Editing a nanobody against a cupin domain-containing protein

The target was a cupin domain-containing protein from Eubacteriales: MNTVNMRLIPITPFKDSRGSLKKILKKSNMSKDLNIDEAYVLYSEKGAIRGNHYHKETTEYFCVLKGSIKFAMKGFGKEYIEEISIHEGDNIVIEVPPLTAHAIINEEDEKAIVLVLSTREYDENSTDTYKEVLY

The starting nanobody, numbered sequentially rather than by an antibody scheme, was: DVQLVESGGGLVQAGGSLGLSCAASGTIYKWYIMGWYRQAPGKQREMVATSTSQGDTDYADSAKGRFTISRDNAKNTVYLQMNSLKPEDTAVYYCNYLAFRRDKRNKSYWGQGTQVTVSS

The predicted pose of the binder on its target:
């Protein structure tokens, strides 16, 4: 029944009198032999849909910093679309491996902020992005 | 919803071993994280080890190399094997189940706790 290879990576905030710290991604939590080549912050407005694509070689990591995001995902060549919601404070990183179509949806009134780490720097002359509409 | 039953706590000498067990029943979620947390007197509850529904694990630095979390999916049960125990490991150990849901805030369920006491 599970047709998606997405991984949940729990993170535990470190807290003290100065505030808190979240280690979003540690090398020990990454899939073997991957390196992060790009990081960016996505600001998602109410009703915004991002993604609707998959990658052949790129792995991406998503962490919701503020607000809430619905992740829709589908394995390559599969029919079933899996959906889960991640909210700020859930302390989770989503790893999306290659050949996993995904869409990132903000269905809430509050703007969402998502940290994204990618194993491949975007190159407009050699993209690794293939359209597949899920939403 | 989800009910959790912990077992396996007790008294052990420093350097010894204990195994903890946590069985989940009730609603079974496809995406979840189960784990062990502990709370010593006068301290805040802290994560010890977690295991995702897909078998990925994480450990607190204080547990790495000494503790092993494992999972039996057929029984919806997680285990914590604790080796090389130290007096500092003395605490009430709690099982946690974090359920990821489609359209609602994710929900965290807690067990009642089991006492682990490590004598010097």
């Amino acid at each position: 029944m599970n047709t998606v290879n997405m991984r949940l990576i729990p993170i535990t905030p470190f807290k003290d009198s100065r505030g808190s710290l979240k280690k979003i991604l540690k090398k020990s939590n990454m899939s073997k032999d991957l390196n992060i080549d790009e990081a960016y912050v996505l600001y998602s407005e109410k009703g915004a849909i991002r993604g609707n694509h998959y990658h052949k070689e790129t792995t991406e990591y998503f962490c919701v910093l503020k607000g809430s995001i619905k992740f829709a995902m589908k394995g390559f060549g599969k029919e079933y679309i899996e959906e889960i919601s991640i909210h700020e404070g859930d302390n989770i990183v989503i790893e999306v491996p290659p050949l996993t179509a995904h869409a990132i949806i903000n269905e809430e009134d509050e703007k969402a902020i998502v940290l994204v780490l990618s194993t491949r720097e975007y190159d407009e002359n050699s993209t690794d992005t293939y359209k597949e509409v899920l939403y | 919803d989800v009910q959790l039953v912990e077992s396996g706590g007790g008294l052990v000498q420093a350097g010894g071993s204990l195994g903890l067990s946590c069985a989940a029943s009730g609603t079974i979620y496809k995406w979840y994280i189960m784990g062990w947390y502990r709370q010593a007197p006068g301290k805040q509850r802290e994560m010890v080890a977690t295991s995702t529904s897909q078998g990925d694990t994480d450990y607190a630095d204080s547990a790495k190399g000494r503790f092993t979390i494992s999972r039996d999916n057929a029984k919806n049960t997680v285990y914590l094997q604790m080796n090389s125990l130290k007096p500092e490991d003395t605490a009430v150990y709690y099982c946690n189940y974090l359920a990821f849901r489609r359209d609602k805030r994710n929900k965290s369920y807690w067990g009642q706790g089991t006492q682990v006491t490590v004598s010097s």

All structures and binding outcomes here were computed, and none was measured experimentally.

1. The edits L98Q, F100Y and R101K, all in CDR3, made the binder a worse predicted partner for the target. L98 had grazed target D90, whereas Q98 found no lasting contact. Y100 kept the phenylalanine's packing against target L8, I86 and I92 and added I84 and D90, while K101 preserved the main-chain hydrogen bond to target S85. These contacts did not explain the decline. The starting design remained the incumbent.

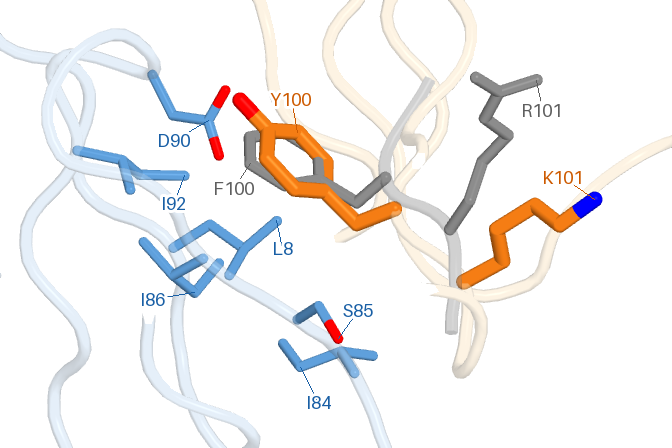
F100Y and R101K are shown with target L8, I84, S85, I86, D90 and I92, with old side chains in gray, new ones in orange and target residues in blue. The close-ups each come from a single predicted structure, whose polar contacts are dashed; the discussion ignores those that don't recur across predictions.

2. T52L in CDR2 and R101G in CDR3 yielded a binder predicted to grip less firmly than the incumbent. T52 had rested against target L8 and P10, which the larger leucine only brushed, and binder M47 lost its contact with target T12. G101 still bonded to target S85, since that bond needed no side chain. A poor fit at 52 or a floppier CDR3 could have been responsible, and neither edit was kept.

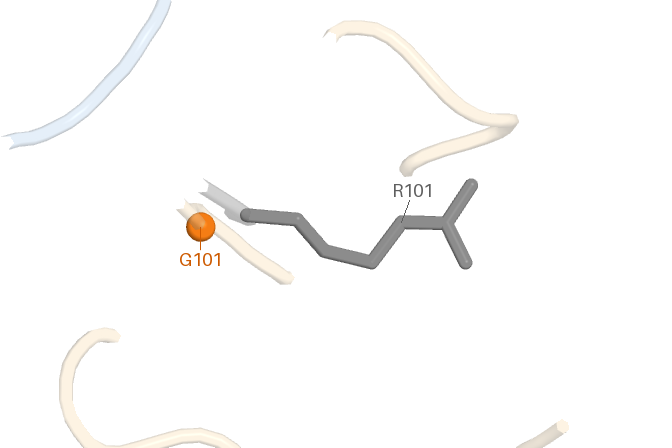
R101G is shown, with no target residue near enough to be drawn.

3. Carrying W31S in CDR1 with D103Q and R105L in CDR3, the nanobody was predicted to be a far weaker binder, and it could not be placed reliably on the target. W31 had covered target N2, M6, L8, E82 and I84 and hydrogen-bonded to E82. D103 had formed a salt bridge with target K70, and R105 a hydrogen bond with target H87. Losing a broad aromatic surface and two charged groups together plausibly removed too much, and the incumbent stood.

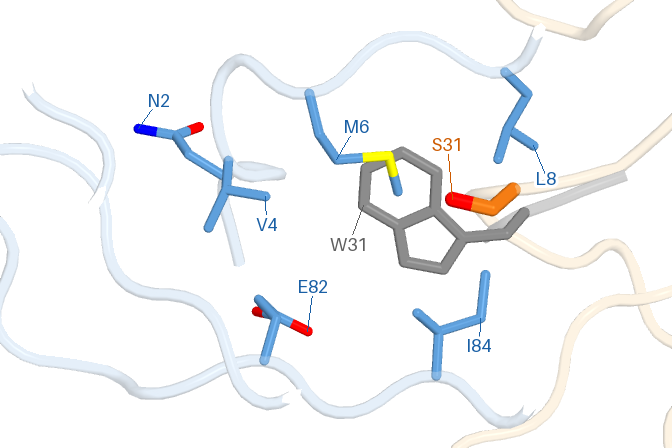
W31S is shown with target N2, V4, M6, L8, E82 and I84.

4. With I33F in CDR1 and D58N in CDR2, the modelled interface was better than the incumbent's. I33 had reached only target I92, but the phenyl ring spanned L8, P10 and I92, a nonpolar patch suited to a larger hydrophobic group. N58 settled against target P10 and hydrogen-bonded to T12, where the aspartate had only skimmed P10 and K26. Elsewhere, binder T52 lost target L8, and binder N106 its bond to target S85. Either edit could have supplied the gain, and both were carried forward.

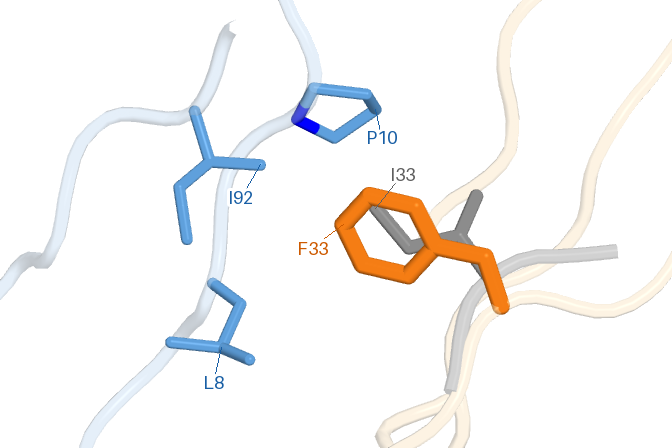
I33F is shown with target L8, P10 and I92.

5. K30E in CDR1 and D103T in CDR3 made predicted binding far worse, leaving no trustworthy model of the complex. In the incumbent, K30 lay against target E82, and D103 paired with target K70 while also sitting near the acidic E83 and E107. The edits would have put a negative charge beside E82 and removed the salt bridge, so an electrostatic mismatch was a reasonable inference. Both were discarded.

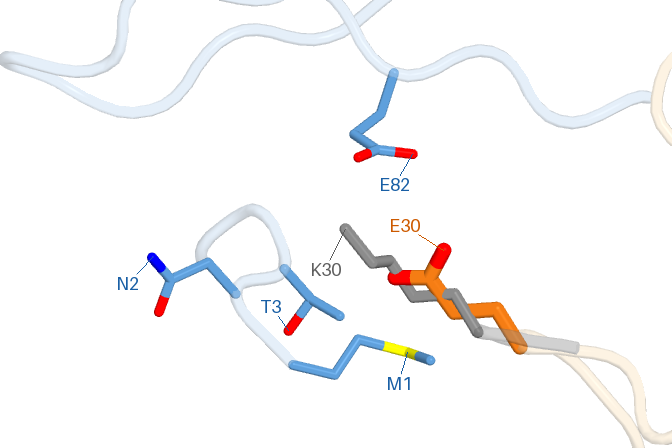
K30E is shown with target M1, N2, T3 and E82.

6. The CDR3 edits F100L, K104R and R105K gave a binder expected to hold the target far less firmly, with no dependable bound arrangement. F100 had nestled among target L8, I86, D90 and I92. K104 had made only glancing contacts, and R105 had lain against target H87. Each edit preserved charge or hydrophobicity, which suggested that side-chain shape mattered somewhere in this loop, perhaps at the ring of F100. The incumbent was retained.

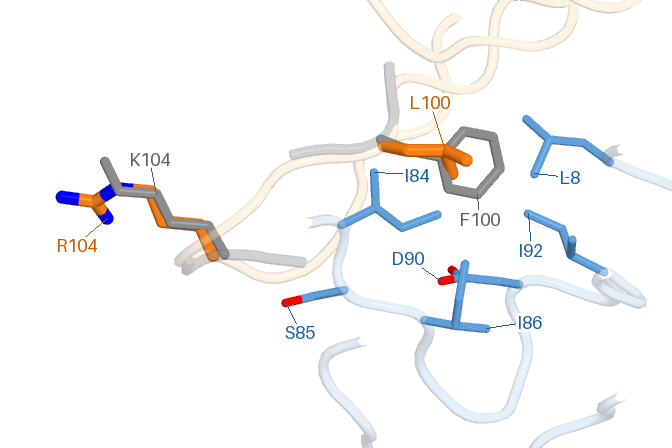
F100L and K104R are shown with target L8, I84, S85, I86, D90 and I92.

7. Carrying T52S and Q54T in CDR2 and R102A in CDR3, the nanobody was predicted to be a far stronger binder than the incumbent. T52 had touched target P10, and Q54 had bonded to the backbone of target M6. Now S52 and T54 both hydrogen-bonded to the backbone of target L8, while binder T50 and D56 gained packing against target P10 and I9, respectively. The short hydroxyl side chains seemed to let CDR2 lie closer along this strand. A102 gave up the arginine's salt bridge to target E83 but still touched that residue and kept its backbone bond to target S85. It also removed a positive charge from beside target K70, possibly easing repulsion. The contributions could not be separated, and all three edits entered the incumbent.

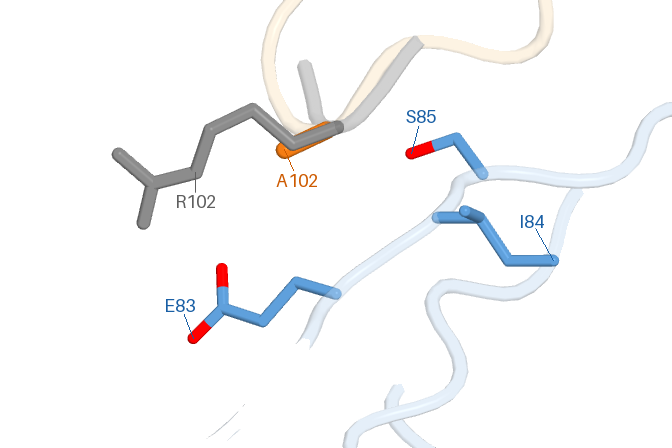
R102A is shown with target E83, I84 and S85.

8. With W31M in CDR1 and T50F in CDR2, the computed interface was worse than the incumbent's. Methionine kept the tryptophan's packing against target M6, L8, E82 and I84 but, lacking the indole NH, lost the hydrogen bond to E82. F50 met target P10 just as threonine had. Binder N58 also lost its bond to target T12, and binder F100 its contact with target L8. The missing hydrogen bonds may have contributed, and the edits were dropped.

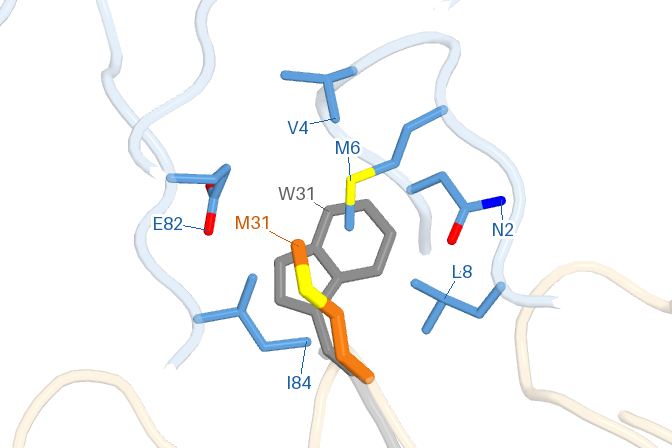
W31M is shown with target N2, V4, M6, L8, E82 and I84.

9. D56E in CDR2 and N106F in CDR3 made the nanobody bind far worse in the prediction, and its position on the target became uncertain. D56 had formed a salt bridge with target R7 and touched I9, while N106 had hydrogen-bonded to target D90 and the backbone of S85. Glutamate kept the charge but lengthened its reach, and a phenyl ring could not replace the amide's hydrogen bonds. Either could have spoiled the fit, and neither was kept.

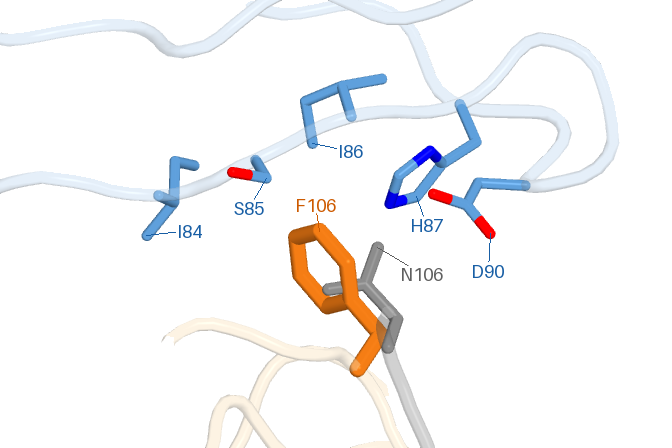
N106F is laid onto the earlier design's pose, with target I84, S85, I86, H87 and D90.

10. F100Y and R101E in CDR3 yielded a far looser predicted grip, with no credible placement of the binder. F100 had sat among target L8, I84, I86, D90 and I92, and R101 had paired with target S85 through the main chain. Tyrosine had fitted this site in trial 1, although that design also lost ground. The new acid may have been unwelcome near a target surface bearing E83 and D90, but its effect was not isolated. The incumbent stayed.

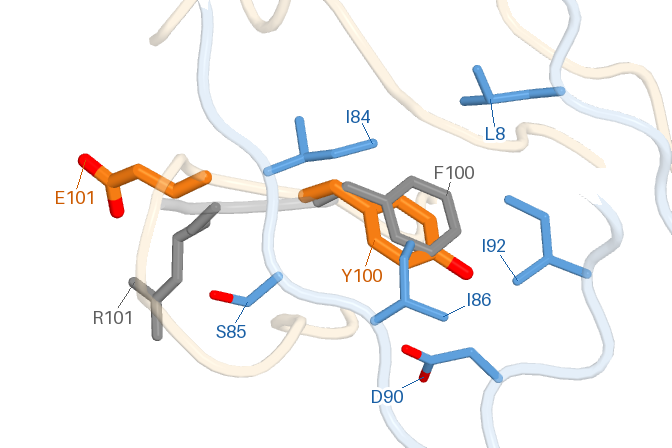
F100Y and R101E are laid onto the earlier design's pose, with target L8, I84, S85, I86, D90 and I92.

11. Carrying T54L in CDR2 and F100I in CDR3, the nanobody was expected to be a far weaker binder. L54 touched target M6 instead of R7 and had no hydroxyl to offer the backbone of L8. Binder S52 also let go of target L8, and binder T50 of target P10. Of the ring's former partners, I100 retained only target I84. Both the CDR2 hydrogen bonding and the CDR3 hydrophobic packing thus appeared to suffer, and the edits were rejected.

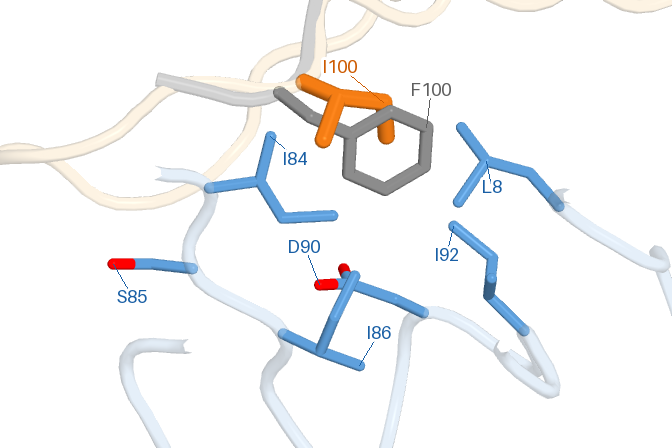
F100I is shown with target L8, I84, S85, I86, D90 and I92.

12. With F33Y in CDR1 and R105K in CDR3, the predicted interface was far worse than the incumbent's. Y33 kept target I92 but lost L8 and P10, and K105 only skimmed target H87, against which the arginine had rested. The added hydroxyl may have suited the nonpolar patch poorly, and lysine lacked the flat guanidinium group that could lie against a histidine. Neither edit was carried forward.

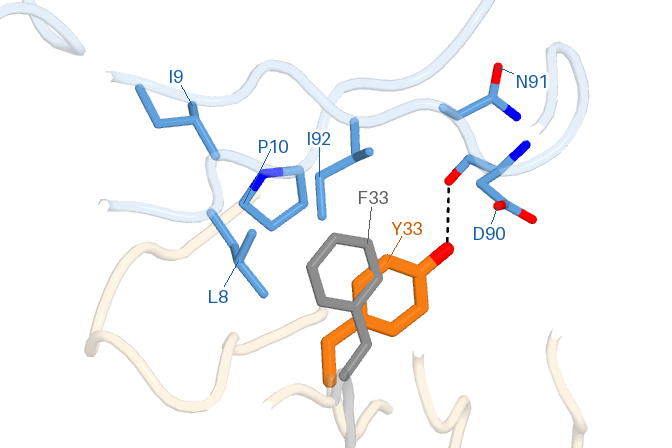
F33Y is shown with target L8, I9, P10, D90, N91 and I92.

13. N58D in CDR2 and R101F in CDR3 made the nanobody bind better in the prediction. The restored aspartate lay against target P10, hydrogen-bonded to both the side chain and backbone of T12, and formed a salt bridge with K26. The same residue had hardly engaged the target in the starting design, so the intervening edits may have positioned it better. F101 simply kept the main-chain bond to target S85. The contacts pointed toward D58, but no variant isolated it, and both edits joined the incumbent.

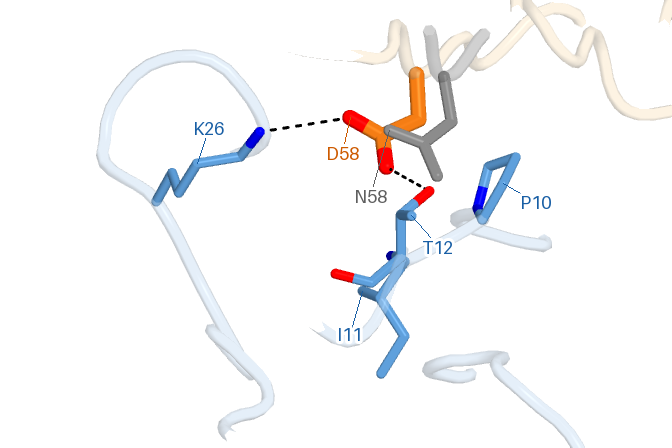
N58D is shown with target P10, I11, T12 and K26.

14. D56G in CDR2, with A102S and D103K in CDR3, yielded a binder modelled to grip less firmly. Glycine surrendered the aspartate's packing along target R7, L8 and I9 and its salt bridge with R7. K103 lost the bridge to target K70 and merely brushed S85, while S102 reproduced the alanine's contacts. The loss of the two acids was the likeliest explanation, and the incumbent was unchanged.

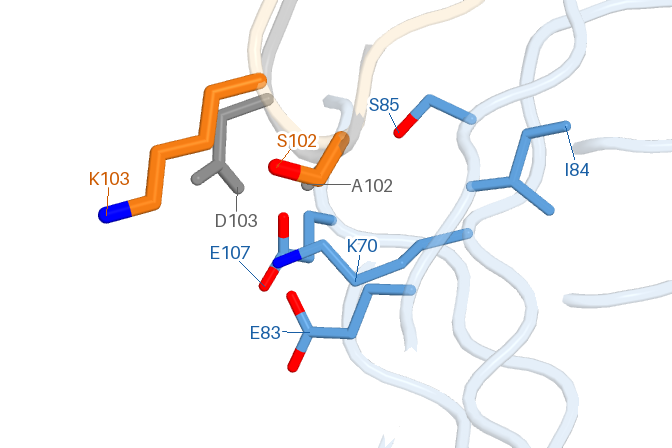
A102S and D103K are shown with target K70, E83, I84, S85 and E107.

15. Carrying F33E in CDR1 and N106H in CDR3, the nanobody was predicted to be a far weaker binder, and no reliable complex emerged. F33 had covered target P10 and I92, where burying a carboxylate would probably have been costly. N106 had hydrogen-bonded to target D90, a geometry the bulkier histidine might not have matched. Both edits were set aside.

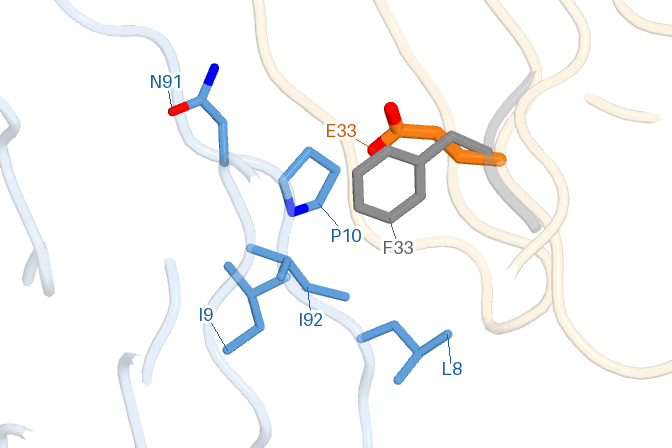
F33E is laid onto the earlier design's pose, with target L8, I9, P10, N91 and I92.

The best design overall came from trial 13. It differed from the start by I33F, T52S, Q54T, R101F and R102A, and its confidently predicted interface was far better: DVQLVESGGGLVQAGGSLGLSCAASGTIYKWYFMGWYRQAPGKQREMVATSSSTGDTDYADSAKGRFTISRDNAKNTVYLQMNSLKPEDTAVYYCNYLAFFADKRNKSYWGQGTQVTVSS

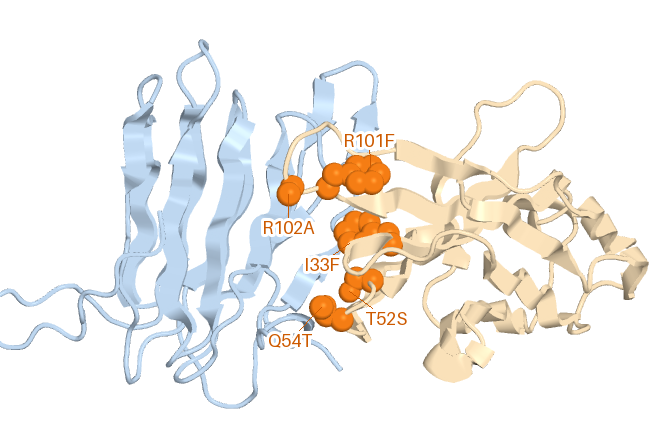
The final complex is shown with the target in pale blue, the binder in pale orange and the side chains that differ from the start as orange spheres.

The predictions favored a binder that laid aromatic side chains over the target's nonpolar surface: W31 against target M6, L8 and I84, F33 against target P10 and I92, and F100 against target I84, I86 and I92. In CDR2 they favored the short hydroxyl residues S52 and T54, which bonded to the backbone of target L8. Around these, binder D56, D58 and D103 paired with target R7, K26 and K70, respectively, and binder K30 with target E82. CDR3 held target S85 through the backbone at 101 and 102, where neither arginine was required, while R105 rested on target H87 and N106 bonded to target D90.

The predictions disfavored designs that shrank the aromatics at 31 or 100, added polarity at 33 or 100, put leucine at 52 or 54, removed or reversed the charges at 30, 56 or 103, or replaced R105 or N106. Because every trial combined edits, these preferences were inferred from combinations rather than established for single positions.